# Side-chain swaps in a minibinder against a PIN domain-containing protein

The target is a PIN domain-containing protein from the DPANN group.

Target sequence: MDFVIDANILFAALIKNSTTSALLFNQNLNLFAPEFILEEFMKYHEVILHKTNRTKDELSSIINLLHQIITIVPQEEYQQFIEKAKSICPDEKDEMYFALALKLNFAVWSNDRKLKEQEEIKVLNTKEVLERLP

Starting binder sequence: QRDYAKEFRRRKQRLLDFIDRVARENGKTFDEALEVAGKVAPPSTEDNMDYDALEKRINAVFAQ

Predicted starting complex, target first:
């Protein structure tokens, strides 16, 4: 199964939400994120360090592993879909994730209920992703 | 034109197979080996993981 993940799915895994962490490493899930997620990570990384009681070196080690299991797609690959994403995305902060999902024709894995307020892109929460695994 | 899905499956599967092998060689569960890998993974570029260095670091933790 192929999913575009939002920033909060990534951050939940980093703060040791055990269900989300286990799903990121599940071999049946292929996970993608827009390059934009790196901007959100930079904005939030101090909060992640504080909440996890991790050193900067430990966070760096975890991020290196995550680069092996999440495909970061360059902005030029989804840039032409941003205008369409703006027209359908219920939450302005998630337009780049929708743009990538339109490019790849994948569902979005997000716990933001507001993203379900449209019908063009399938949005699954963590429970729904779990239910689809064998 | 890049085939992201194919390239991703190879990269992820390589990491998962590596963790499974190192766990077995140390008499550990997959989850135990994965947790240690997350603590000691060497800095690298997005393109490649240094699996020889990672294995050495994981084995050193389990030898303690």
């Amino acid at each position: 199964m192929d999913f575009v993940i939002d920033a909060n799915i990534l951050f939940a895994a980093l703060i040791k939400n055990s269900t989300t962490s286990a799903l990121l490493f599940n071999q049946n899930l292929n996970l993608f994120a827009p390059e934009f997620i790196l901007e959100e990570f930079m904005k939030y990384h101090e909060v992640i360090l504080h909440k996890t009681n991790r050193t900067k070196d430990e966070l760096s080690s975890i991020i290196n592993l995550l680069h092996q299991i999440i495909t970061i797609v360059p902005q030029e690959e989804y840039q032409q879909f941003i205008e369409k994403a703006k027209s359908i995305c219920p939450d302005e902060k998630d337009e780049m994730y929708f743009a990538l999902a339109l490019k790849l024709n994948f569902a979005v894995w997000s716990n933001d209920r507001k993203l379900k307020e449209q019908e063009e892109i399938k949005v699954l929460n963590t429970k729904e992703v779990l239910e689809r695994l064998p | 034109q890049r085939d992201y899905a194919k390239e991703f499956r190879r990269r992820k599967q390589r990491l998962l197979d590596f963790i499974d092998r190192v766990a077995r060689e140390n008499g550990k569960t997959f989850d135990e080996a994965l947790e240690v890998a997350g603590k000691v993974a060497p800095p690298s570029t997005e393109d490649n993981m240094d699996y020889d260095a990672l294995e050495k670091r994981i084995n050193a933790v389990f030898a303690q």

Every structure and every effect on binding described here comes from computation rather than experiment.

## 1. Positions 5 and 44

Swapping A to V at position 5 and S to D at position 44 of the binder leaves predicted binding about the same. In helix 1, valine rests against target F32, which alanine only grazes, while loop residue 44 stays at the fringe of target N64. The starting design remains the running best.

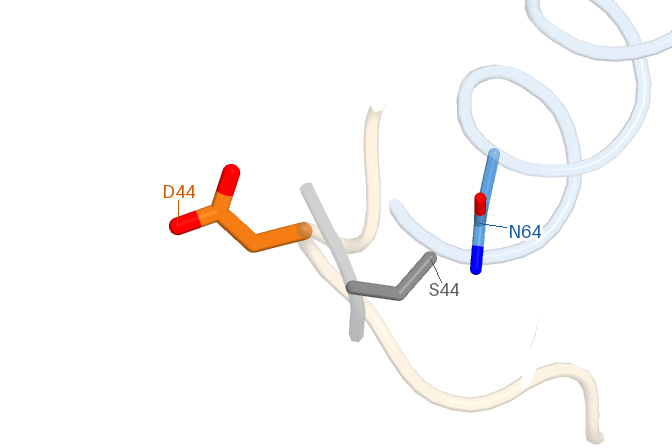
S to D at position 44 beside target N64, with the old side chain gray, the new one orange and the target blue. These views use one predicted model apiece and draw its polar contacts as dashes; the text counts only contacts that most of the models share.

## 2. Positions 8 and 34

With F to G at position 8 and L to Y at position 34, the variant is predicted to bind better. Glycine gives up packing against target N30, F32, I69 and I70, but binder R9 now reaches target N30 and forms a salt bridge with target D2. In helix 2, Y34 covers target L65 as well as F25. Removing the bulky F8 may let helix 1 settle, though either swap could be responsible. Both enter the running best.

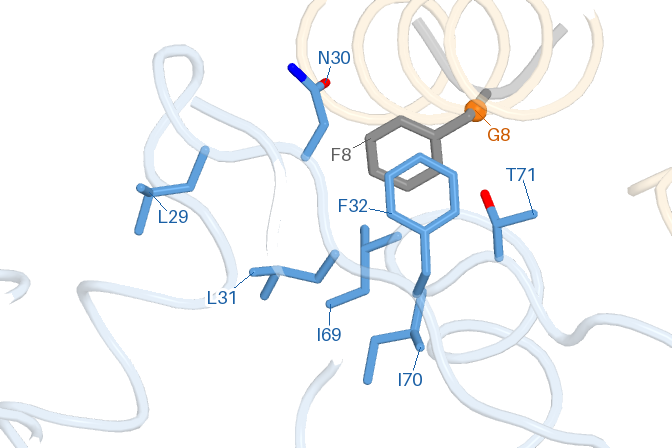
F to G at position 8, with target N30, F32, I69, I70 and T71.

## 3. Positions 8 and 44

The variant carrying G to S at position 8 and S to D at position 44 ranks worse and is dropped. Serine meets target F32, and aspartate merely skims target N64 and H67. The cost may lie elsewhere, since binder R9 loses its salt bridge and binder Y4 and L16 leave target P74 and Q27, respectively.

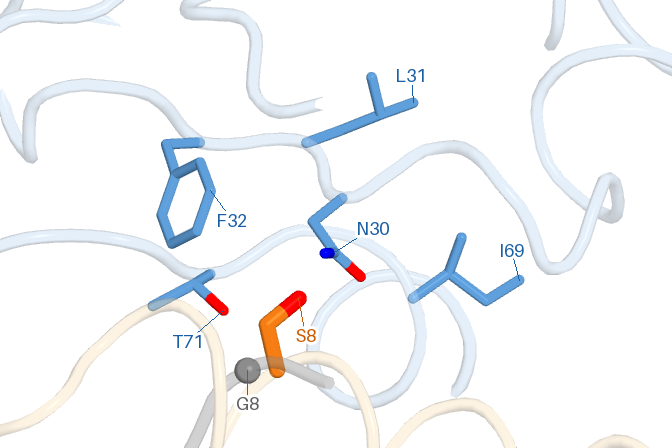
G to S at position 8, with target N30, F32 and T71.

## 4. Positions 4 and 45

Changing Y to I at position 4 and T to W at position 45 makes little difference to the ranking, so the running best stands. Isoleucine keeps target V73 and E77 but cannot supply tyrosine's hydrogen bond to E77. In the loop, tryptophan finds target L38 and I63, a hydrophobic gain that may offset the loss.

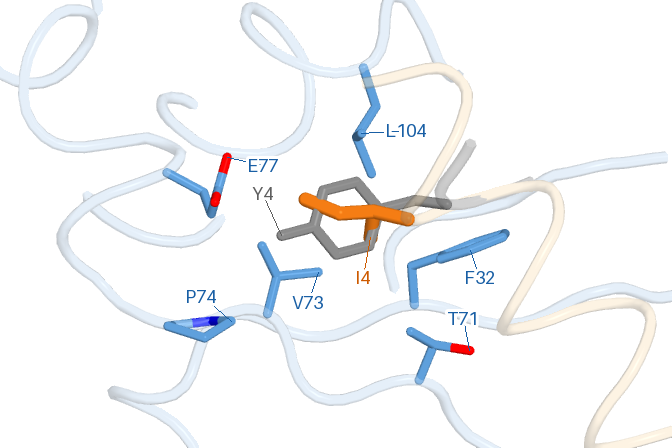
Y to I at position 4, with target V73, P74 and E77.

## 5. Positions 5 and 47

Predicted binding holds roughly level after A to K at position 5 and D to A at position 47. Lysine lies along target F32 and F106 and pairs with target D2, while the A47 backbone bonds to target Q68. Binder R9 loses D2, however, so one salt bridge may simply replace another. Neither swap is kept.

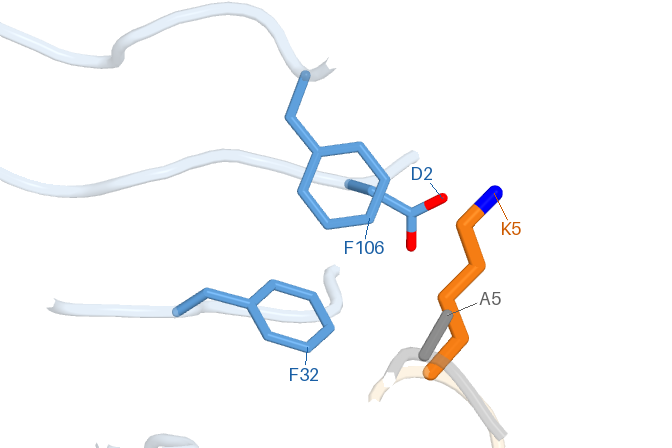
A to K at position 5, with target D2, F32 and F106.

## 6. Positions 13, 16 and 34

Together, Q to F at position 13, L to I at position 16 and Y to D at position 34 are predicted to weaken binding greatly. F13 and I16 both touch target Q27, but position 16 loses target F25, and positions 34 and 37 lose target L65. A carboxylate against this hydrophobic patch is a plausible cause, though it is not tested alone.

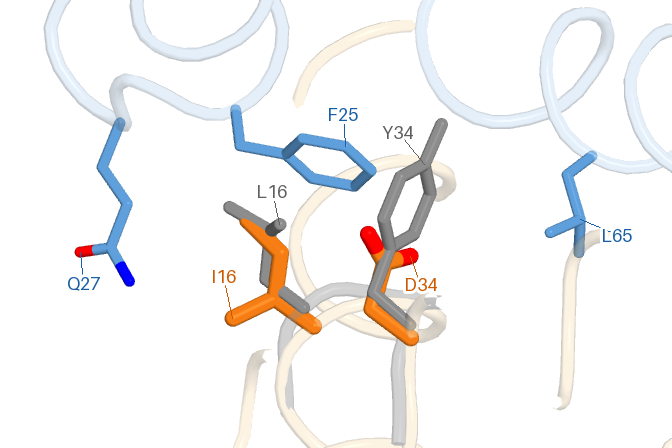
Y to D at position 34 and L to I at position 16, with target F25, Q27 and L65.

## 7. Positions 9, 40 and 45

A variant with R to I at position 9, V to N at position 40 and T to S at position 45 ranks alongside the running best without replacing it. Isoleucine still leans on target N30 but cannot pair with target D2, suggesting that this salt bridge is dispensable. Positions 40 and 45 have little contact to lose.

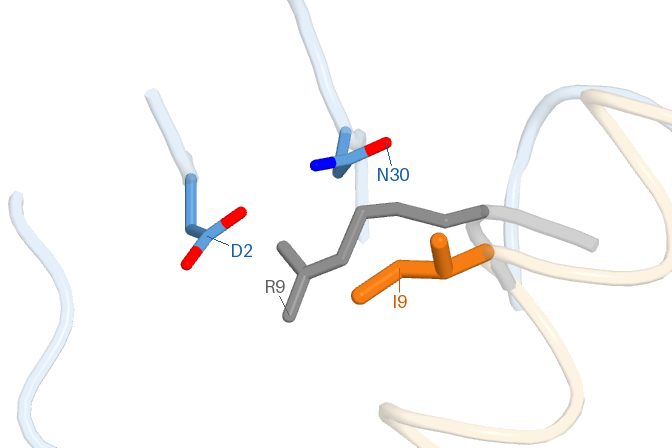
R to I at position 9, with target D2 and N30.

## 8. Positions 8 and 9

Swapping G to H at position 8 and R to Q at position 9 is predicted to destabilize the complex. Yet histidine adds packing and hydrogen bonds to target T71 and the L31 backbone, and glutamine bonds to target N30. The salt bridge goes, and binder Y4 shifts from target P74 and E77 to F32, hinting that a ring at position 8 displaces helix 1.

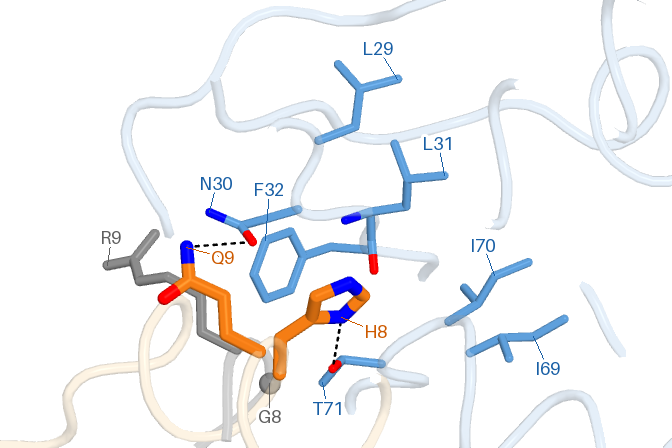
G to H at position 8 and R to Q at position 9, with target N30, L31, F32 and T71.

## 9. Positions 4, 11 and 34

With Y to V at position 4, R to V at position 11 and Y to F at position 34, the variant is predicted to bind worse. The valines forfeit hydrogen bonds to target E77 and T71, whereas F34 retains target F25 and L65 and adds I69. The shortened helix 1 side chains seem the likelier cause.

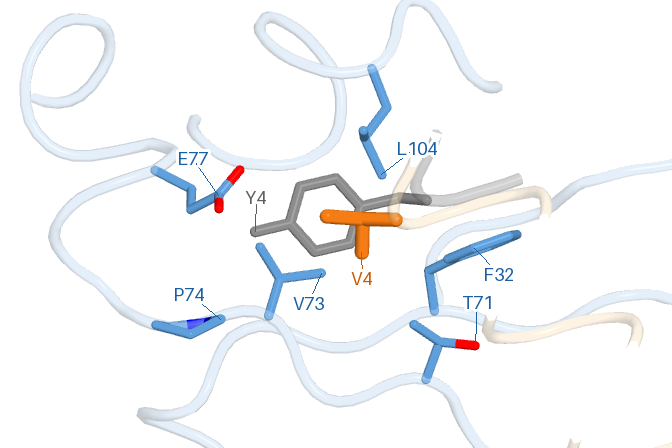
Y to V at position 4, with target V73, P74 and E77.

## 10. Positions 1 and 34

The ranking hardly moves with Q to L at position 1 and Y to W at position 34, and neither swap is retained. Residue 1 stays peripheral. Tryptophan spans target F25, L65 and I69, so this patch appears to accommodate a larger ring without rewarding it.

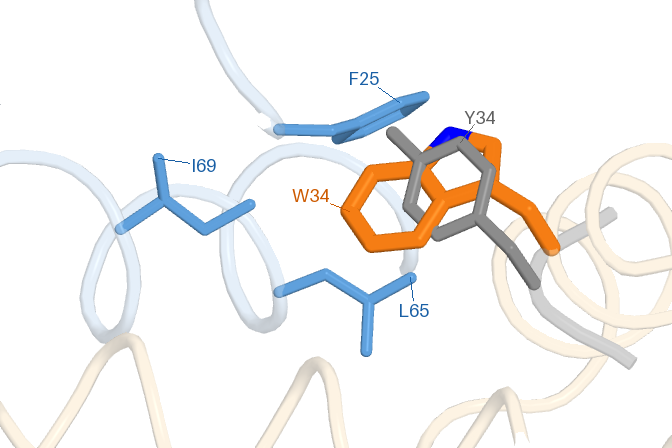
Y to W at position 34, with target F25, L65 and I69.

## 11. Positions 1, 9 and 12

Combining Q to R at position 1, R to D at position 9 and K to E at position 12 gives a variant that ranks far worse. It cannot be placed reliably on the target, so only the old contacts offer clues. Binder K12 donates hydrogen bonds to the backbone of target L24, N26 and L29, which glutamate cannot do, and D9 may repel target D2.

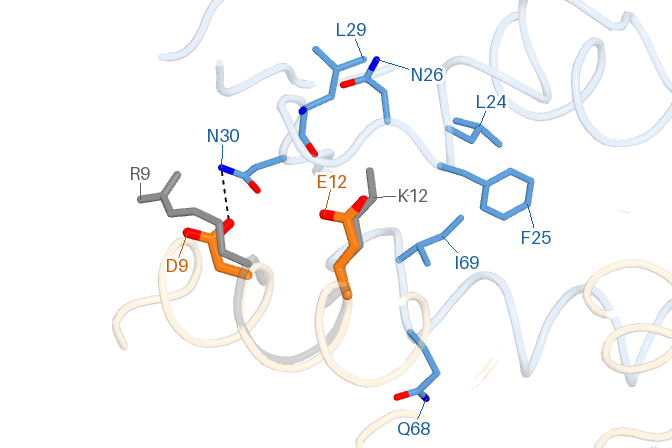
K to E at position 12 and R to D at position 9, with target L24, N26, L29 and N30.

## 12. Positions 5, 42 and 47

Binding is predicted to weaken after A to F at position 5, P to S at position 42 and D to S at position 47. Phenylalanine spreads over target F32, L104 and F106, but binder Y4, R9 and R11 lose contacts with target V73, D2 and T71, respectively. S42 preserves the backbone bond to target N64, although removing proline may loosen the loop.

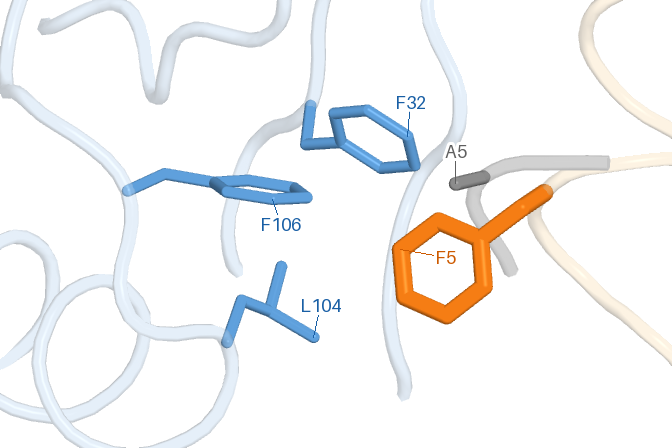
A to F at position 5, with target F32, L104 and F106.

## 13. Positions 8, 34 and 49

The swaps G to S at position 8, Y to L at position 34 and M to F at position 49 are predicted to stabilize the complex, and all join the running best. Serine touches target F32 and bonds to target T71, while the restored L34 keeps only target F25. F49 sits against target L65 and Q68, and binder A41 and S44 gain hydrogen bonds to target N64. A better-seated loop may explain the gain, but no swap is isolated.

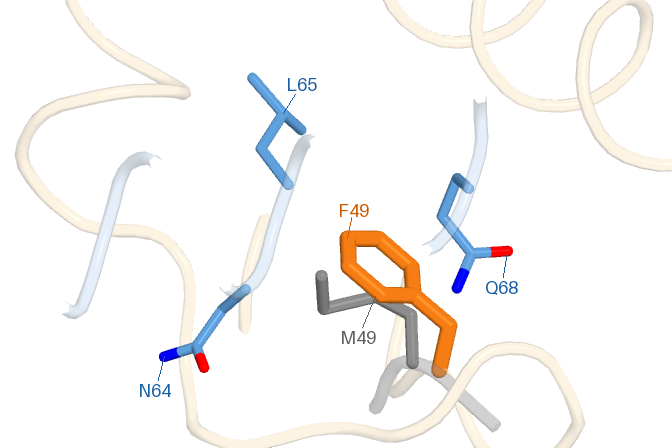
M to F at position 49, with target N64, L65 and Q68.

## 14. Positions 11 and 49

After R to Q at position 11 and F to N at position 49, the variant is predicted to bind much worse. Glutamine loses the bond to target T71 and scarcely reaches target Q68, while asparagine makes no lasting contact. Backbone bonds from binder K39 and A41 also vanish, suggesting that the larger side chains help hold neighbouring segments in place.

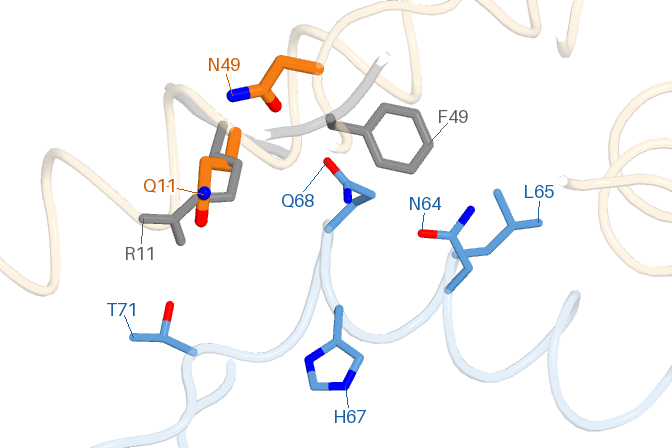
R to Q at position 11 and F to N at position 49, with target L65, Q68 and T71.

## 15. Positions 5, 34 and 49

The variant with A to L at position 5, L to G at position 34 and F to H at position 49 ranks far worse. Its bound arrangement is too uncertain to reveal new contacts. Glycine removes the side chain that covers target F25 and may destabilize helix 2, while histidine is a more polar partner for target L65.

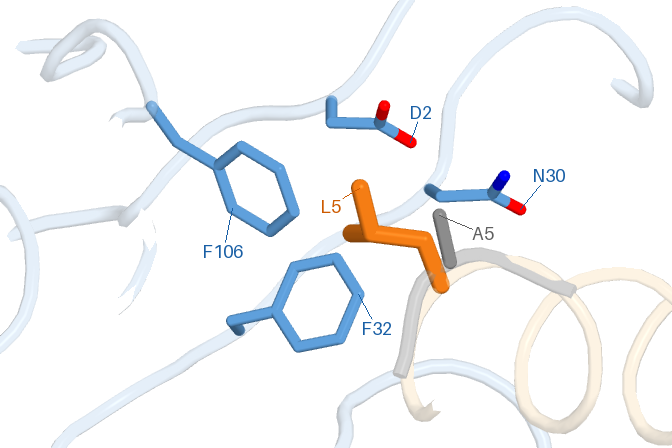
A to L at position 5, laid onto the earlier design's pose, with target D2, N30, F32 and F106.

## 16. Positions 12 and 39

Changing K to I at position 12 and K to E at position 39 is predicted to weaken binding sharply. Isoleucine still touches target I69 but has no amino group to bond with the backbone of target L24, N26 and L29. Because E39 preserves its backbone bond to target S61, losing K12 is the more probable cause.

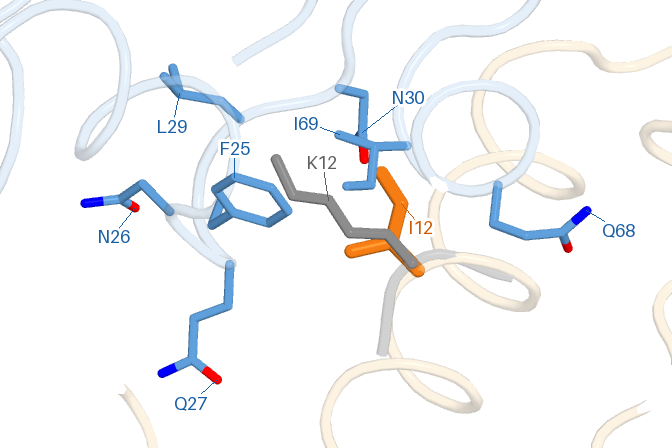
K to I at position 12, with target F25, N26, L29 and I69.

## 17. Positions 5 and 44

Swapping A to P at position 5 and S to D at position 44 is predicted to strengthen binding, giving a new running best. Proline, near the start of helix 1 where its rigid ring is more easily tolerated, settles against target F106. Residue 44 trades a hydrogen bond to the target N64 backbone for one to target Q68. Earlier D44 variants lack this bond, so its value may depend on the surrounding residues.

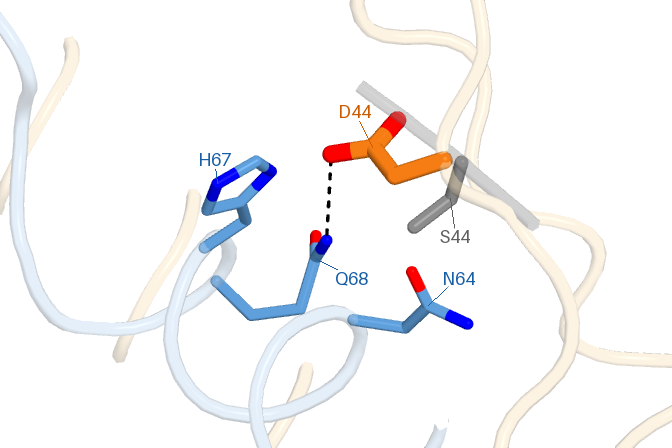
S to D at position 44, with target N64, H67 and Q68.

## 18. Positions 13, 38 and 49

With Q to K at position 13, G to A at position 38 and F to L at position 49, the variant ranks worse. Residue 13 stays clear of the target, A38 keeps the backbone bond to target I62, and L49 still meets target Q68. Binder D44 switches from target Q68 to H67, and the loop gains backbone bonds. These contacts do not explain the decline.

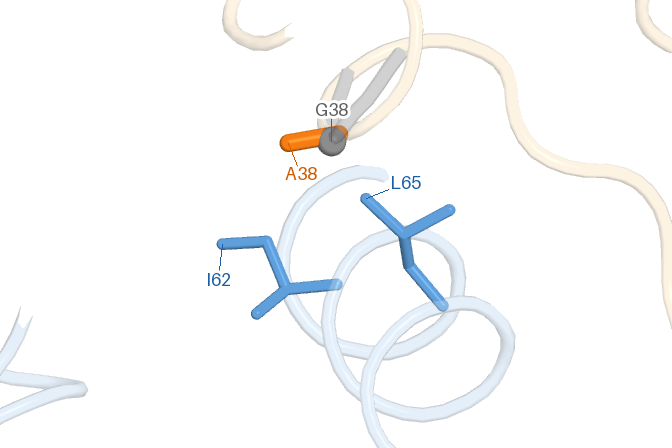
G to A at position 38, with target I62 and L65.

## 19. Positions 8 and 51

Together, S to P at position 8 and Y to H at position 51 are predicted to destabilize the complex severely. P8 contacts target F32 and T71, but binder P5 leaves target F106, and residue 51 in helix 3 loses its faint contact with target Q68. Proline lacks a backbone NH and may distort helix 1 this far from its start.

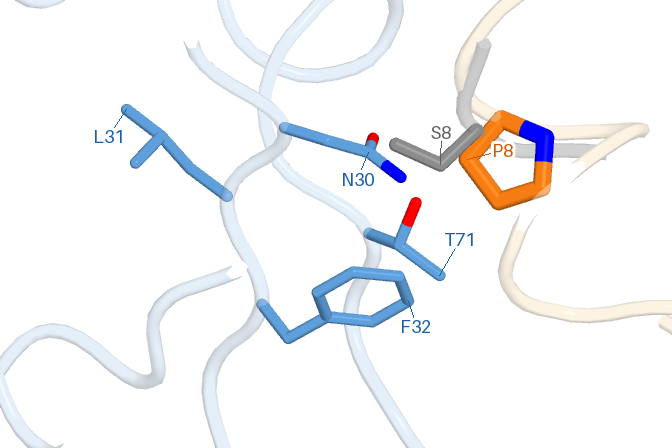
S to P at position 8, with target F32 and T71.

## The resulting design and what the predictions favor

Variant 17 is the overall best and is predicted to bind far better than the start. Its net swaps are A to P at position 5, F to S at position 8, S to D at position 44 and M to F at position 49.

Final binder sequence: QRDYPKESRRRKQRLLDFIDRVARENGKTFDEALEVAGKVAPPDTEDNFDYDALEKRINAVFAQ

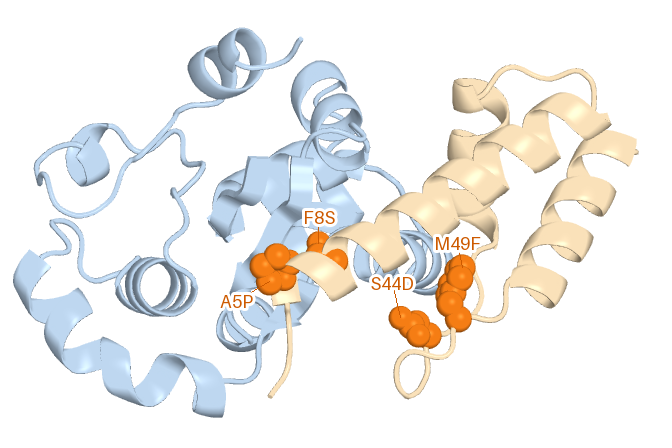
The final complex, with the target pale blue, the binder pale orange and side chains that differ from the start as orange spheres.

Because swaps always arrive in groups, preferences at single positions are inferences. On helix 1, the predictions favor lysine at position 12 to bond with the target backbone at L24, N26 and L29. They also favor a small residue at position 8 and the long arginine at position 11, beside target Q68. Binder Y4 covers the surface around target V73, P5 meets target F106, and L15 and L16 rest on target L65 and F25, respectively.

On helix 2, the predictions favor a hydrophobic residue at position 34 against target F25, whether leucine or an aromatic. Binder G38, K39, A41 and P42 hold target S61, I62 and N64 through backbone bonds, while D44 and F49 in the loop engage target Q68.

The predictions disfavor variants that replace K12, put histidine or proline at position 8, put aspartate or glycine at position 34, or make position 49 polar. Extra contacts alone do not ensure a better ranking, and context matters: S8 and D44 rank worse when introduced together, yet both belong to the best design.